Substitutions in a nanobody against acylphosphatase

The target is an acylphosphatase from the Terrabacteria group.

Target sequence: MKAFKGTVRGRVQGVGFRYSTRDVAIRLGLHGWVRNTPDGAVSVFAQGEEVAIDRFLEYLQEGPRVARVDAVMVDVVDIDLTLDRFEIR

Starting nanobody, numbered sequentially along the chain: QVQLQESGGGLVQAGGSLRLSCAASERISSFSAMGWFRQGPGKEREFAAAIHSPAVLFYYADSVKGRFTISRDNDKNTVYLQMNSLKPDDTAVYYCAATTYPPGLSSLAAPNFQYWGQGTQVTVSS

Modelled complex:
Amino acid sequence: MKAFKGTVRGRVQGVGFRYSTRDVAIRLGLHGWVRNTPDGAVSVFAQGEEVAIDRFLEYLQEGPRVARVDAVMVDVVDIDLTLDRFEIR
Amino acid sequence: QVQLQESGGGLVQAGGSLRLSCAASERISSFSAMGWFRQGPGKEREFAAAIHSPAVLFYYADSVKGRFTISRDNDKNTVYLQMNSLKPDDTAVYYCAATTYPPGLSSLAAPNFQYWGQGTQVTVSS
């Protein structure tokens, strides 16, 4: 079981990024959250099985069709046992 | 034959900076990831930072976040590690590594990197 905290930069707000991210995370069985930041990025925390996490990172590099992802900063972190779903925040 | 050659190591005082370079013998865009590992005295080799291709996906170990910056220059076939605010605990041999395996958290472990440089010593004195 792996966890990461990511920061997604680019044209990523106002393009359905958070909703698309939650949908992908649910299909992959991941728990965590996604939110917009005041400086225009999307912040995400995800935890789950290694294969699912790797597939989720592949998704984050592209995002939904109308988004343009310029960079994804990934911090490898410990799992958070308090999380039991994937939420938009 | 893929060859990786590190440079830029040396002795620096705590709080100082160094920039490591890793020159590749092939186009760095052909790798899914390139990165840096380090091995301190009496310690196991550990992940420090990596960058993935074709998207710009940056990974950092928690111990170096905010102090180290990985970057690449495709025209020079070179990956860099800018190390700022160096601490004695950063003393290690730093290894450049590359892989064609798919990017992801599972690919950050040393066994998943196919190509390695010889290493460059970084020594941080107090």
């Amino acid at each position: 079981m792996k966890a990461f905290k990511g920061t997604v930069r680019g044209r990523v707000q106002g393009v359905g990024f958070r909703y698309s991210t939650r949908d992908v995370a649910i299909r992959l069985g991941l728990h965590g959250w996604v939110r917009n930041t005041p400086d225009g990025a999307v912040s995400v925390f995800a935890q789950g099985e290694e294969v699912a996490i790797d597939r989720f990172l592949e998704y984050l590099q592209e995002g939904p069709r109308v988004a343009r992802v310029d960079a994804v900063m990934v911090d490898v972190v410990d799992i958070d046992l308090t999380l039991d779903r994937f939420e938009i925040r | 034959q893929v060859q990786l050659q590190e440079s830029g190591g040396g002795l620096v005082q705590a709080g100082g900076s160094l920039r490591l370079s890793c020159a590749a013998s092939e186009r760095i865009s052909s790798f899914s990831a390139m990165g840096w590992f380090r091995q301190g005295p009496g310690k196991e080799r550990e992940f420090a930072a990596a960058i993935h291709s074709p998207a710009v996906l940056f990974y950092y170990a928690d111990s170096v976040k905010g102090r180290f910056t990985i970057s690449r220059d495709n025209d020079k076939n070179t990956v860099y590690l800018q190390m700022n605010s160096l601490k004695p605990d950063d003393t290690a041999v730093y290894y450049c590594a590359a892989t064609t395996y798919p990017p992801g958290l599972s690919s950050l472990a040393a066994p998943n990197f196919q190509y390695w440089g010889q290493g460059t010593q970084v020594t941080v004195s107090s």

All structures here are computed, and the effect of each substitution is inferred from those predictions rather than measured.

Round 1. In terms of binding the target, F58T with P111E presumably makes the binder superior to the starting design, which has no reliably predicted binding mode. The backbone of T58, in CDR2, now hydrogen-bonds to the backbone of target V72 and V74, as one β-strand pairs with another. Threonine favors strands and may support this pairing. E111, in CDR3, makes no lasting target contact, but neither substitution is tested alone, so the credit cannot be assigned. Both enter the parent sequence, the best design so far, against which each new variant is compared.

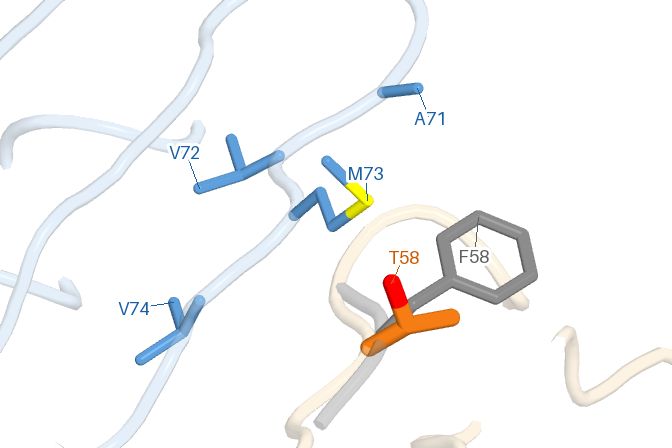
F58T beside target A71, V72, M73 and V74, with the old side chain in gray, the new one in orange and target residues in blue. Each close-up shows one of several predicted models, with close polar atoms joined by dashes; a bond that most other predictions lack is treated as absent in the text.

Round 2. With P54S, the binder is expected to bind more tightly. The CDR2 proline has no stable contact, whereas serine hydrogen-bonds to Q61 on a target helix. Binder V56 and L57 also settle against target V72 and L57, respectively, while binder Y59 leaves target L57 and binder S106 loses its hydrogen bond to target D54. The gain may reflect both the new polar group and a less constrained loop. S54 is kept.

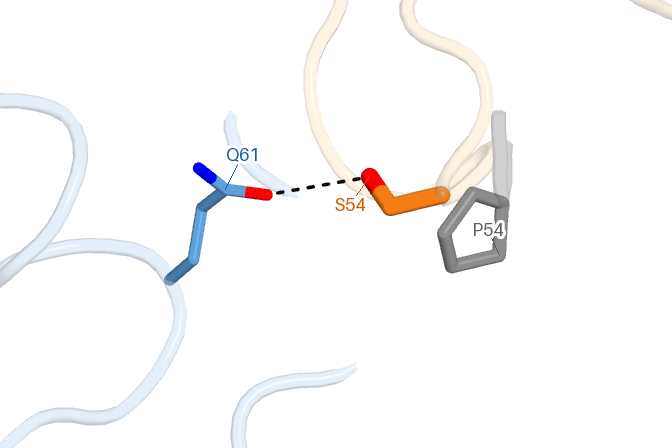
P54S with target Q61.

Round 3. For V56K, the predicted affinity is improved. In CDR2, valine rests against target D70, A71 and V72. Lysine gives up that packing and hydrogen-bonds to the backbone of target Q61 and V69, while the main-chain pairing with target V72 persists. Its long side chain and terminal amine probably reach carbonyl oxygens that valine cannot engage. K56 is carried forward.

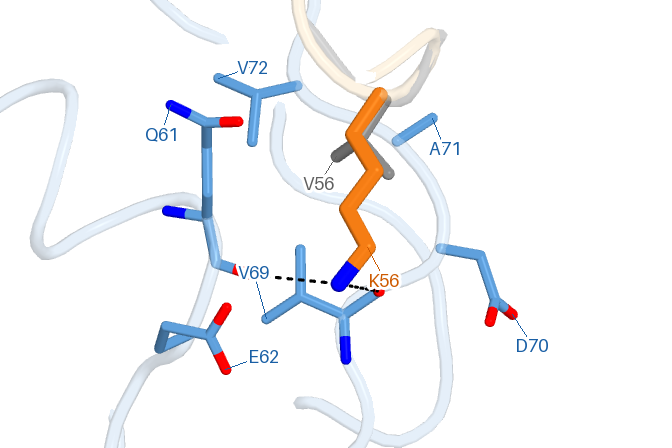
V56K among target Q61, E62 and V69 through V72.

Round 4. Carrying L57N and S106G, the binder is predicted to bind the target far less readily, and it no longer docks convincingly. In the parent, binder L57 in CDR2 lies against target L57, Q61 and V72, while S106 in CDR3 touches and hydrogen-bonds to target E50. Asparagine puts a polar amide on a largely nonpolar patch, and glycine removes a hydroxyl. Either could contribute, and the parent sequence stands.

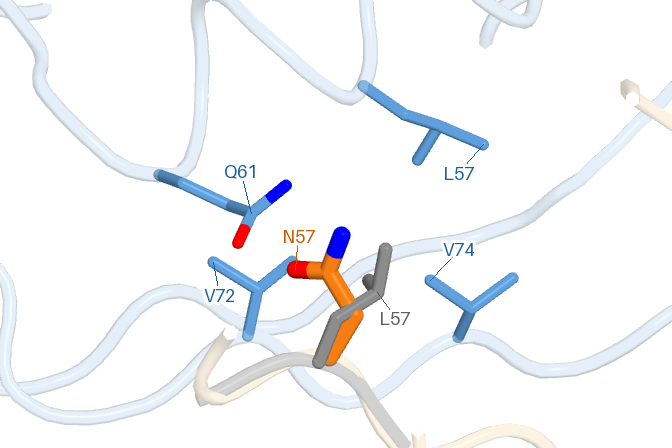
L57N, laid onto the earlier design's pose, with target L57, Q61, V72 and V74.

Round 5. Owing to S106G alone, the modelled complex weakens. Glycine hydrogen-bonds to target E50 through its backbone but lacks the serine's packing, and a hydroxyl is likely a useful partner for this acidic helix. The loss is milder than in round 4, which suggests that L57N adds damage there. S106 stays.

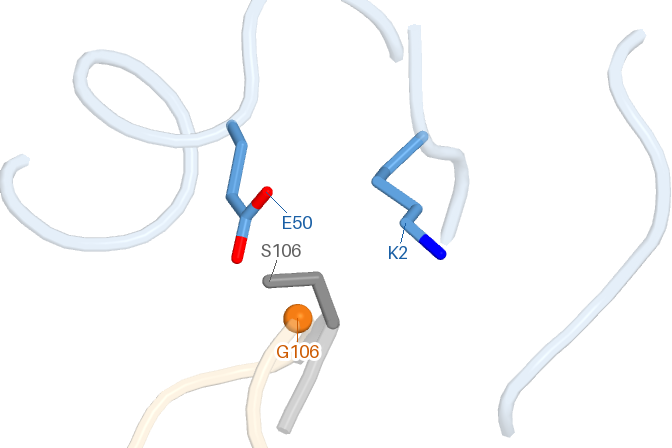
S106G with target K2 and E50.

Round 6. The computed effect of S54G with L108N is much poorer target engagement, with no dependable binding mode. Glycine removes the CDR2 hydroxyl that bonds to target Q61 and may loosen the loop. Asparagine replaces a CDR3 leucine that only grazes target V76. Their separate effects are unknown, and neither is kept.

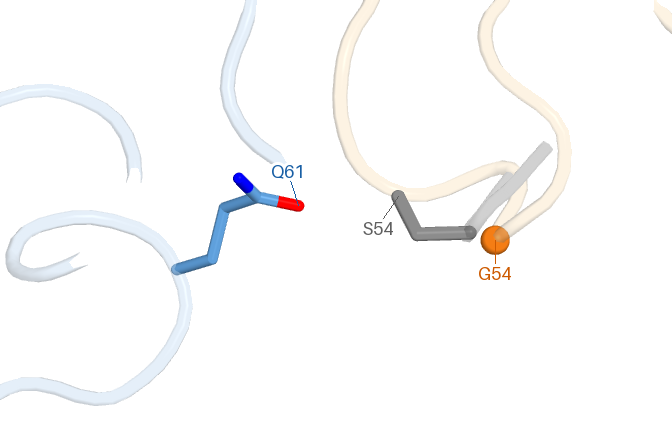
S54G with target Q61.

Round 7. As a partner for the target, the variant with L57R and G104F is presumably far inferior to the parent sequence. The model cannot place it with confidence. Arginine brings charge to the patch of target L57, Q61 and V72 that leucine covers. Phenylalanine adds a ring in CDR3 where glycine just brushes target D54. Buried charge and crowding are both plausible causes, and the pair is discarded.

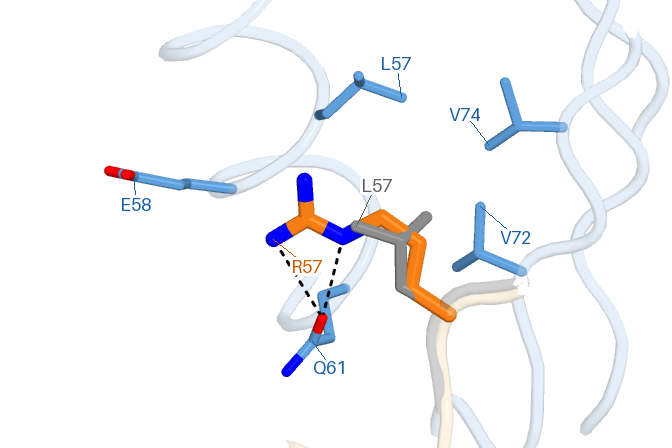
L57R with target L57, E58, Q61, V72 and V74.

Round 8. With L108F, the binder is expected to bind less tightly. The leucine's light touch on target V76 disappears, and the larger ring finds no lasting contact in its place. So small a contact hardly explains the result, and the ring may instead disturb the shape of CDR3. L108 is retained.

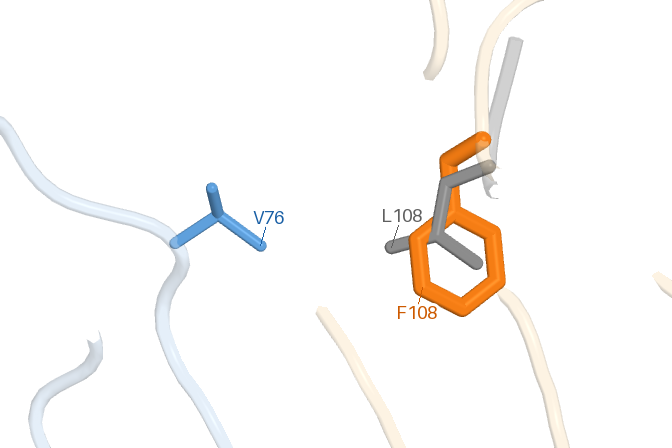
L108F with target V76.

Round 9. For L57F with Y59K, the predicted affinity is severely compromised, and the docking becomes uncertain. Phenylalanine keeps binder position 57 hydrophobic but enlarges it. Lysine replaces the CDR2 tyrosine that rests on target V74, offering a flexible, charged chain to a nonpolar strand residue. That looks a poor match, although this round cannot separate the substitutions. The parent sequence is unchanged.

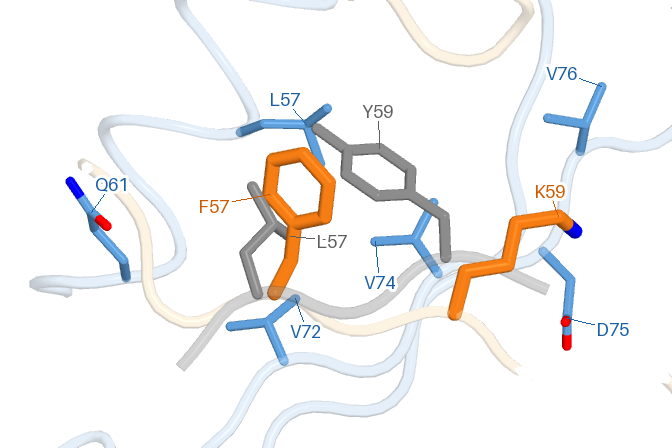
L57F and Y59K with target L57, Q61, V72 and V74 through V76.

Round 10. Given L57F and S106G, the binder is predicted to bind the target less readily. F57 covers target L57, Q61 and V72 as leucine does and extends to target V74, but binder S54 loses its hydrogen bond to target Q61. G106 again holds target E50 only through its backbone. S106G is unfavorable by itself, so the ring's own effect is unclear. Still, F57 can be accommodated, which points toward Y59K as a cause of the larger loss in round 9. Neither substitution is adopted.

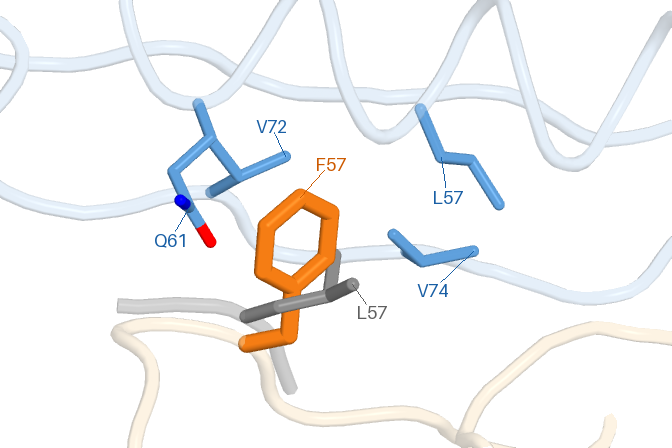
L57F with target L57, Q61, V72 and V74.

Round 11. Owing to G104K and L105V together, the modelled complex weakens sharply and has no reliable arrangement. In the parent, CDR3 residue L105 packs against target F4 and I53, and its backbone hydrogen-bonds to target D54. The shorter valine may not reach that hydrophobic surface. Lysine could in principle pair with target D54, but it also adds bulk where glycine lies close to the helix. Both are dropped.

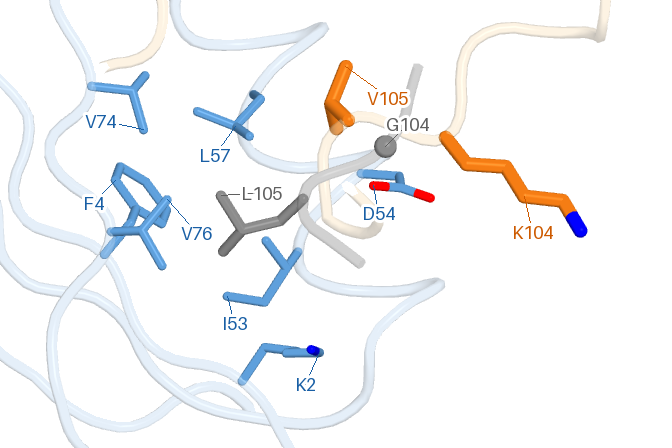
G104K and L105V with target K2, F4, I53, D54, L57, V74 and V76.

Round 12. The computed effect of G104D is greatly reduced engagement, again without a credible binding mode. Changing this glycine is therefore enough to lose the predicted complex. Aspartate could be repelled by target E50 and D54, but the variants with phenylalanine and lysine here also fare very badly, albeit alongside other substitutions. An explanation fitting all three is that CDR3 needs glycine's small size or backbone freedom. G104 remains.

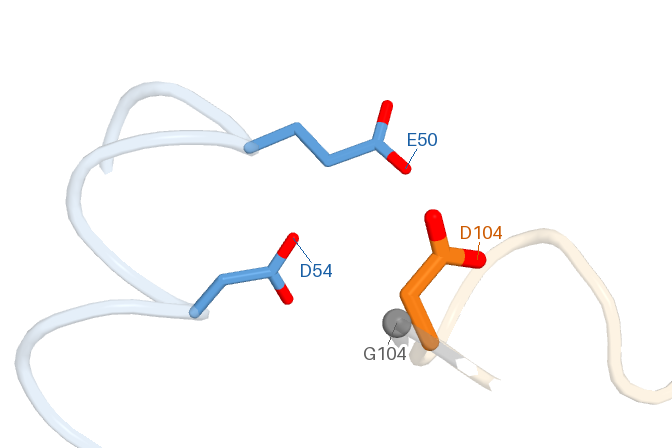
G104D with target E50 and D54.

Round 13. For target binding, H52N with A110P presumably makes the binder superior to the parent sequence. In CDR2, histidine has no persistent contact, while asparagine hydrogen-bonds to target Q61 and binder S54 gives up its own bond to that residue. Amides pair well because each can both donate and accept hydrogen bonds. Position 110 stays clear of the target, though proline may stiffen CDR3. Either could supply the gain, and both are carried forward.

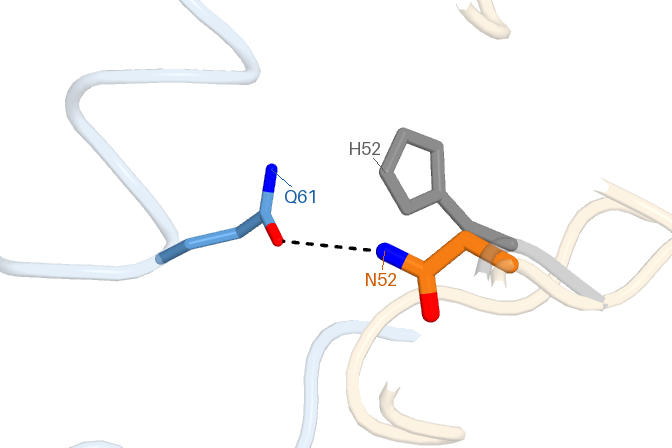
H52N with target Q61.

Round 14. With A109R, the binder is expected to bind more tightly. Neither alanine nor arginine at this CDR3 position contacts the target consistently, so direct contacts do not explain the gain. An effect on loop shape or a longer-range attraction to acidic target residues is possible. R109 joins the parent sequence.

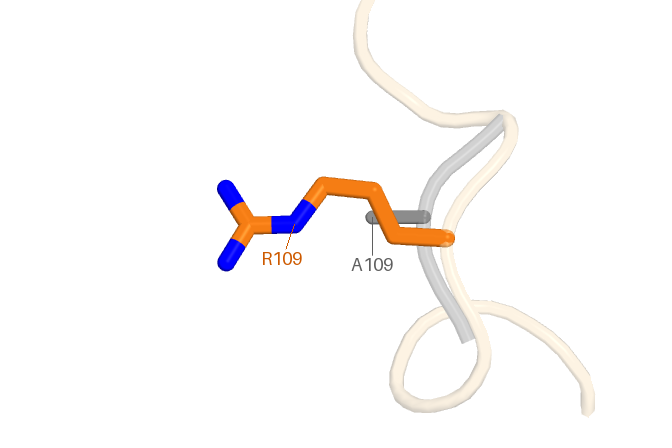
A109R, with no target residue close enough to be drawn.

Round 15. For Y101R, the predicted affinity is essentially unaltered. This CDR3 position forms no stable target contact with either side chain. Binder R109 moves near the similarly charged target K2, with no evident net cost. The parent keeps Y101.

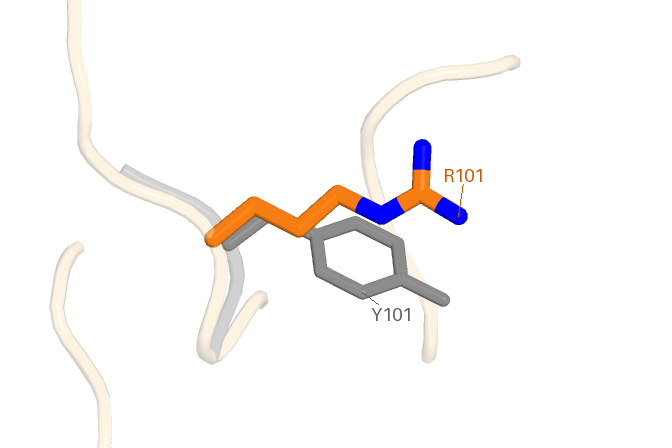
Y101R, with no target residue close enough to be drawn.

Round 16. Bearing S54D and Y59N, the binder is predicted to bind the target far less readily, and no trustworthy docking emerges. By now binder S54 only skims target Q61, and aspartate introduces a charge there. Asparagine removes the ring that covers target V74. As in round 9, a polar replacement at binder position 59 accompanies a large loss, which suggests a need for nonpolar packing without isolating it. Neither substitution is kept.

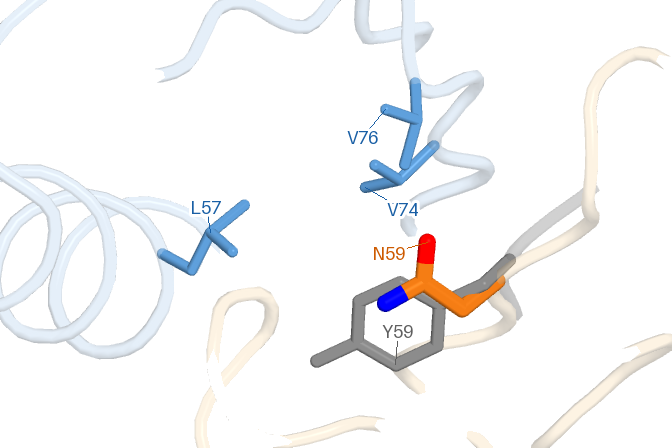
Y59N with target L57, V74 and V76.

Round 17. Owing to K56L, the modelled complex weakens. Leucine keeps the main-chain pairing with target V72 and leans on target D70, but its side chain cannot hydrogen-bond to the backbone of target Q61 and V69. Lysine now outperforms both valine and leucine, so its amine probably matters more here than hydrophobic bulk. K56 stays.

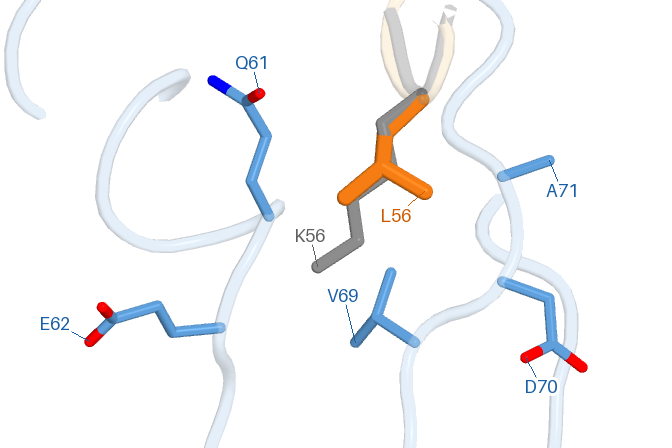
K56L among target Q61, E62, V69, D70 and A71.

Round 18. The computed effect of Y59F with P103L is improved engagement. Phenylalanine preserves the tyrosine's contact with target V74 and adds target L57, plausibly because a ring without a hydroxyl suits this nonpolar surface. CDR3 position 103 has no lasting contact as either proline or leucine, but nearby binder L105 gains packing against target K2 and V76. Binder D62 also approaches target D78, a like-charge pairing that does not prevent the gain. The contributions cannot be separated, and both substitutions are kept.

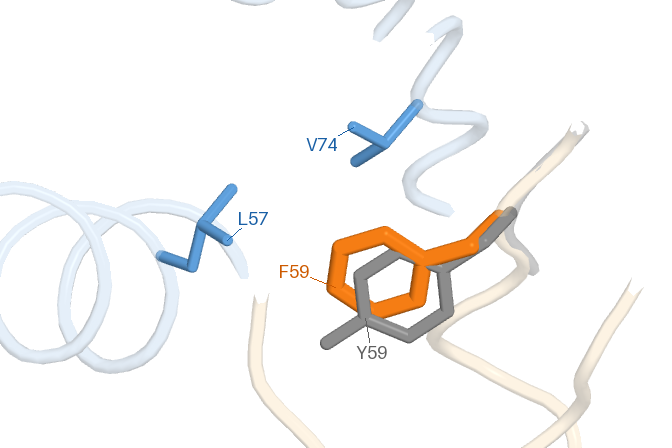
Y59F with target L57 and V74.

The round 18 design is the best overall and is predicted to bind far better than the start, with a confidently modelled interface. It carries H52N, P54S, V56K, F58T, Y59F, P103L, A109R, A110P and P111E.

Final sequence: QVQLQESGGGLVQAGGSLRLSCAASERISSFSAMGWFRQGPGKEREFAAAINSSAKLTFYADSVKGRFTISRDNDKNTVYLQMNSLKPDDTAVYYCAATTYPLGLSSLRPENFQYWGQGTQVTVSS

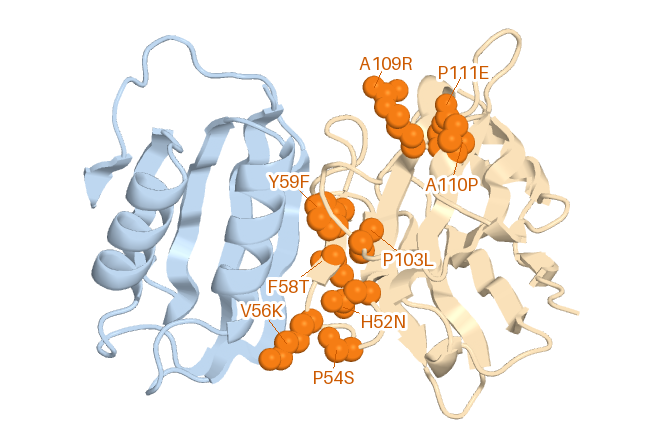
The whole final complex, with the target in pale blue, the binder in pale orange and the side chains that differ from the start as orange spheres.

The predictions favor a binder that pairs its backbone with the target's strand, using K56, T58 and framework residue Y60 to engage target V72, V74 and V76. Binder Y60 and K65 also rest against target M73 and D75, respectively. Along this strand, the favored side chains are lysine at binder position 56 for the backbone of target Q61 and V69, leucine at 57 against target Q61 and V72, and a nonpolar ring at 59 over target L57 and V74. A neutral hydrogen-bonding partner for target Q61, finally N52, completes the CDR2 site.

In CDR3, the predictions favor glycine at 104, leucine at 105 against target K2, I53 and V76, and serine at 106 beside the acidic target E50 and D54. Substitutions tested alone argue against aspartate at binder position 104, glycine at 106, phenylalanine at 108 and a return to an aliphatic side chain at 56. With less certainty, because they appear only in pairs, the predictions also disfavor polar or charged residues at binder positions 57 and 59, glycine or aspartate at 54, bulky residues at 104 and a shorter side chain at 105.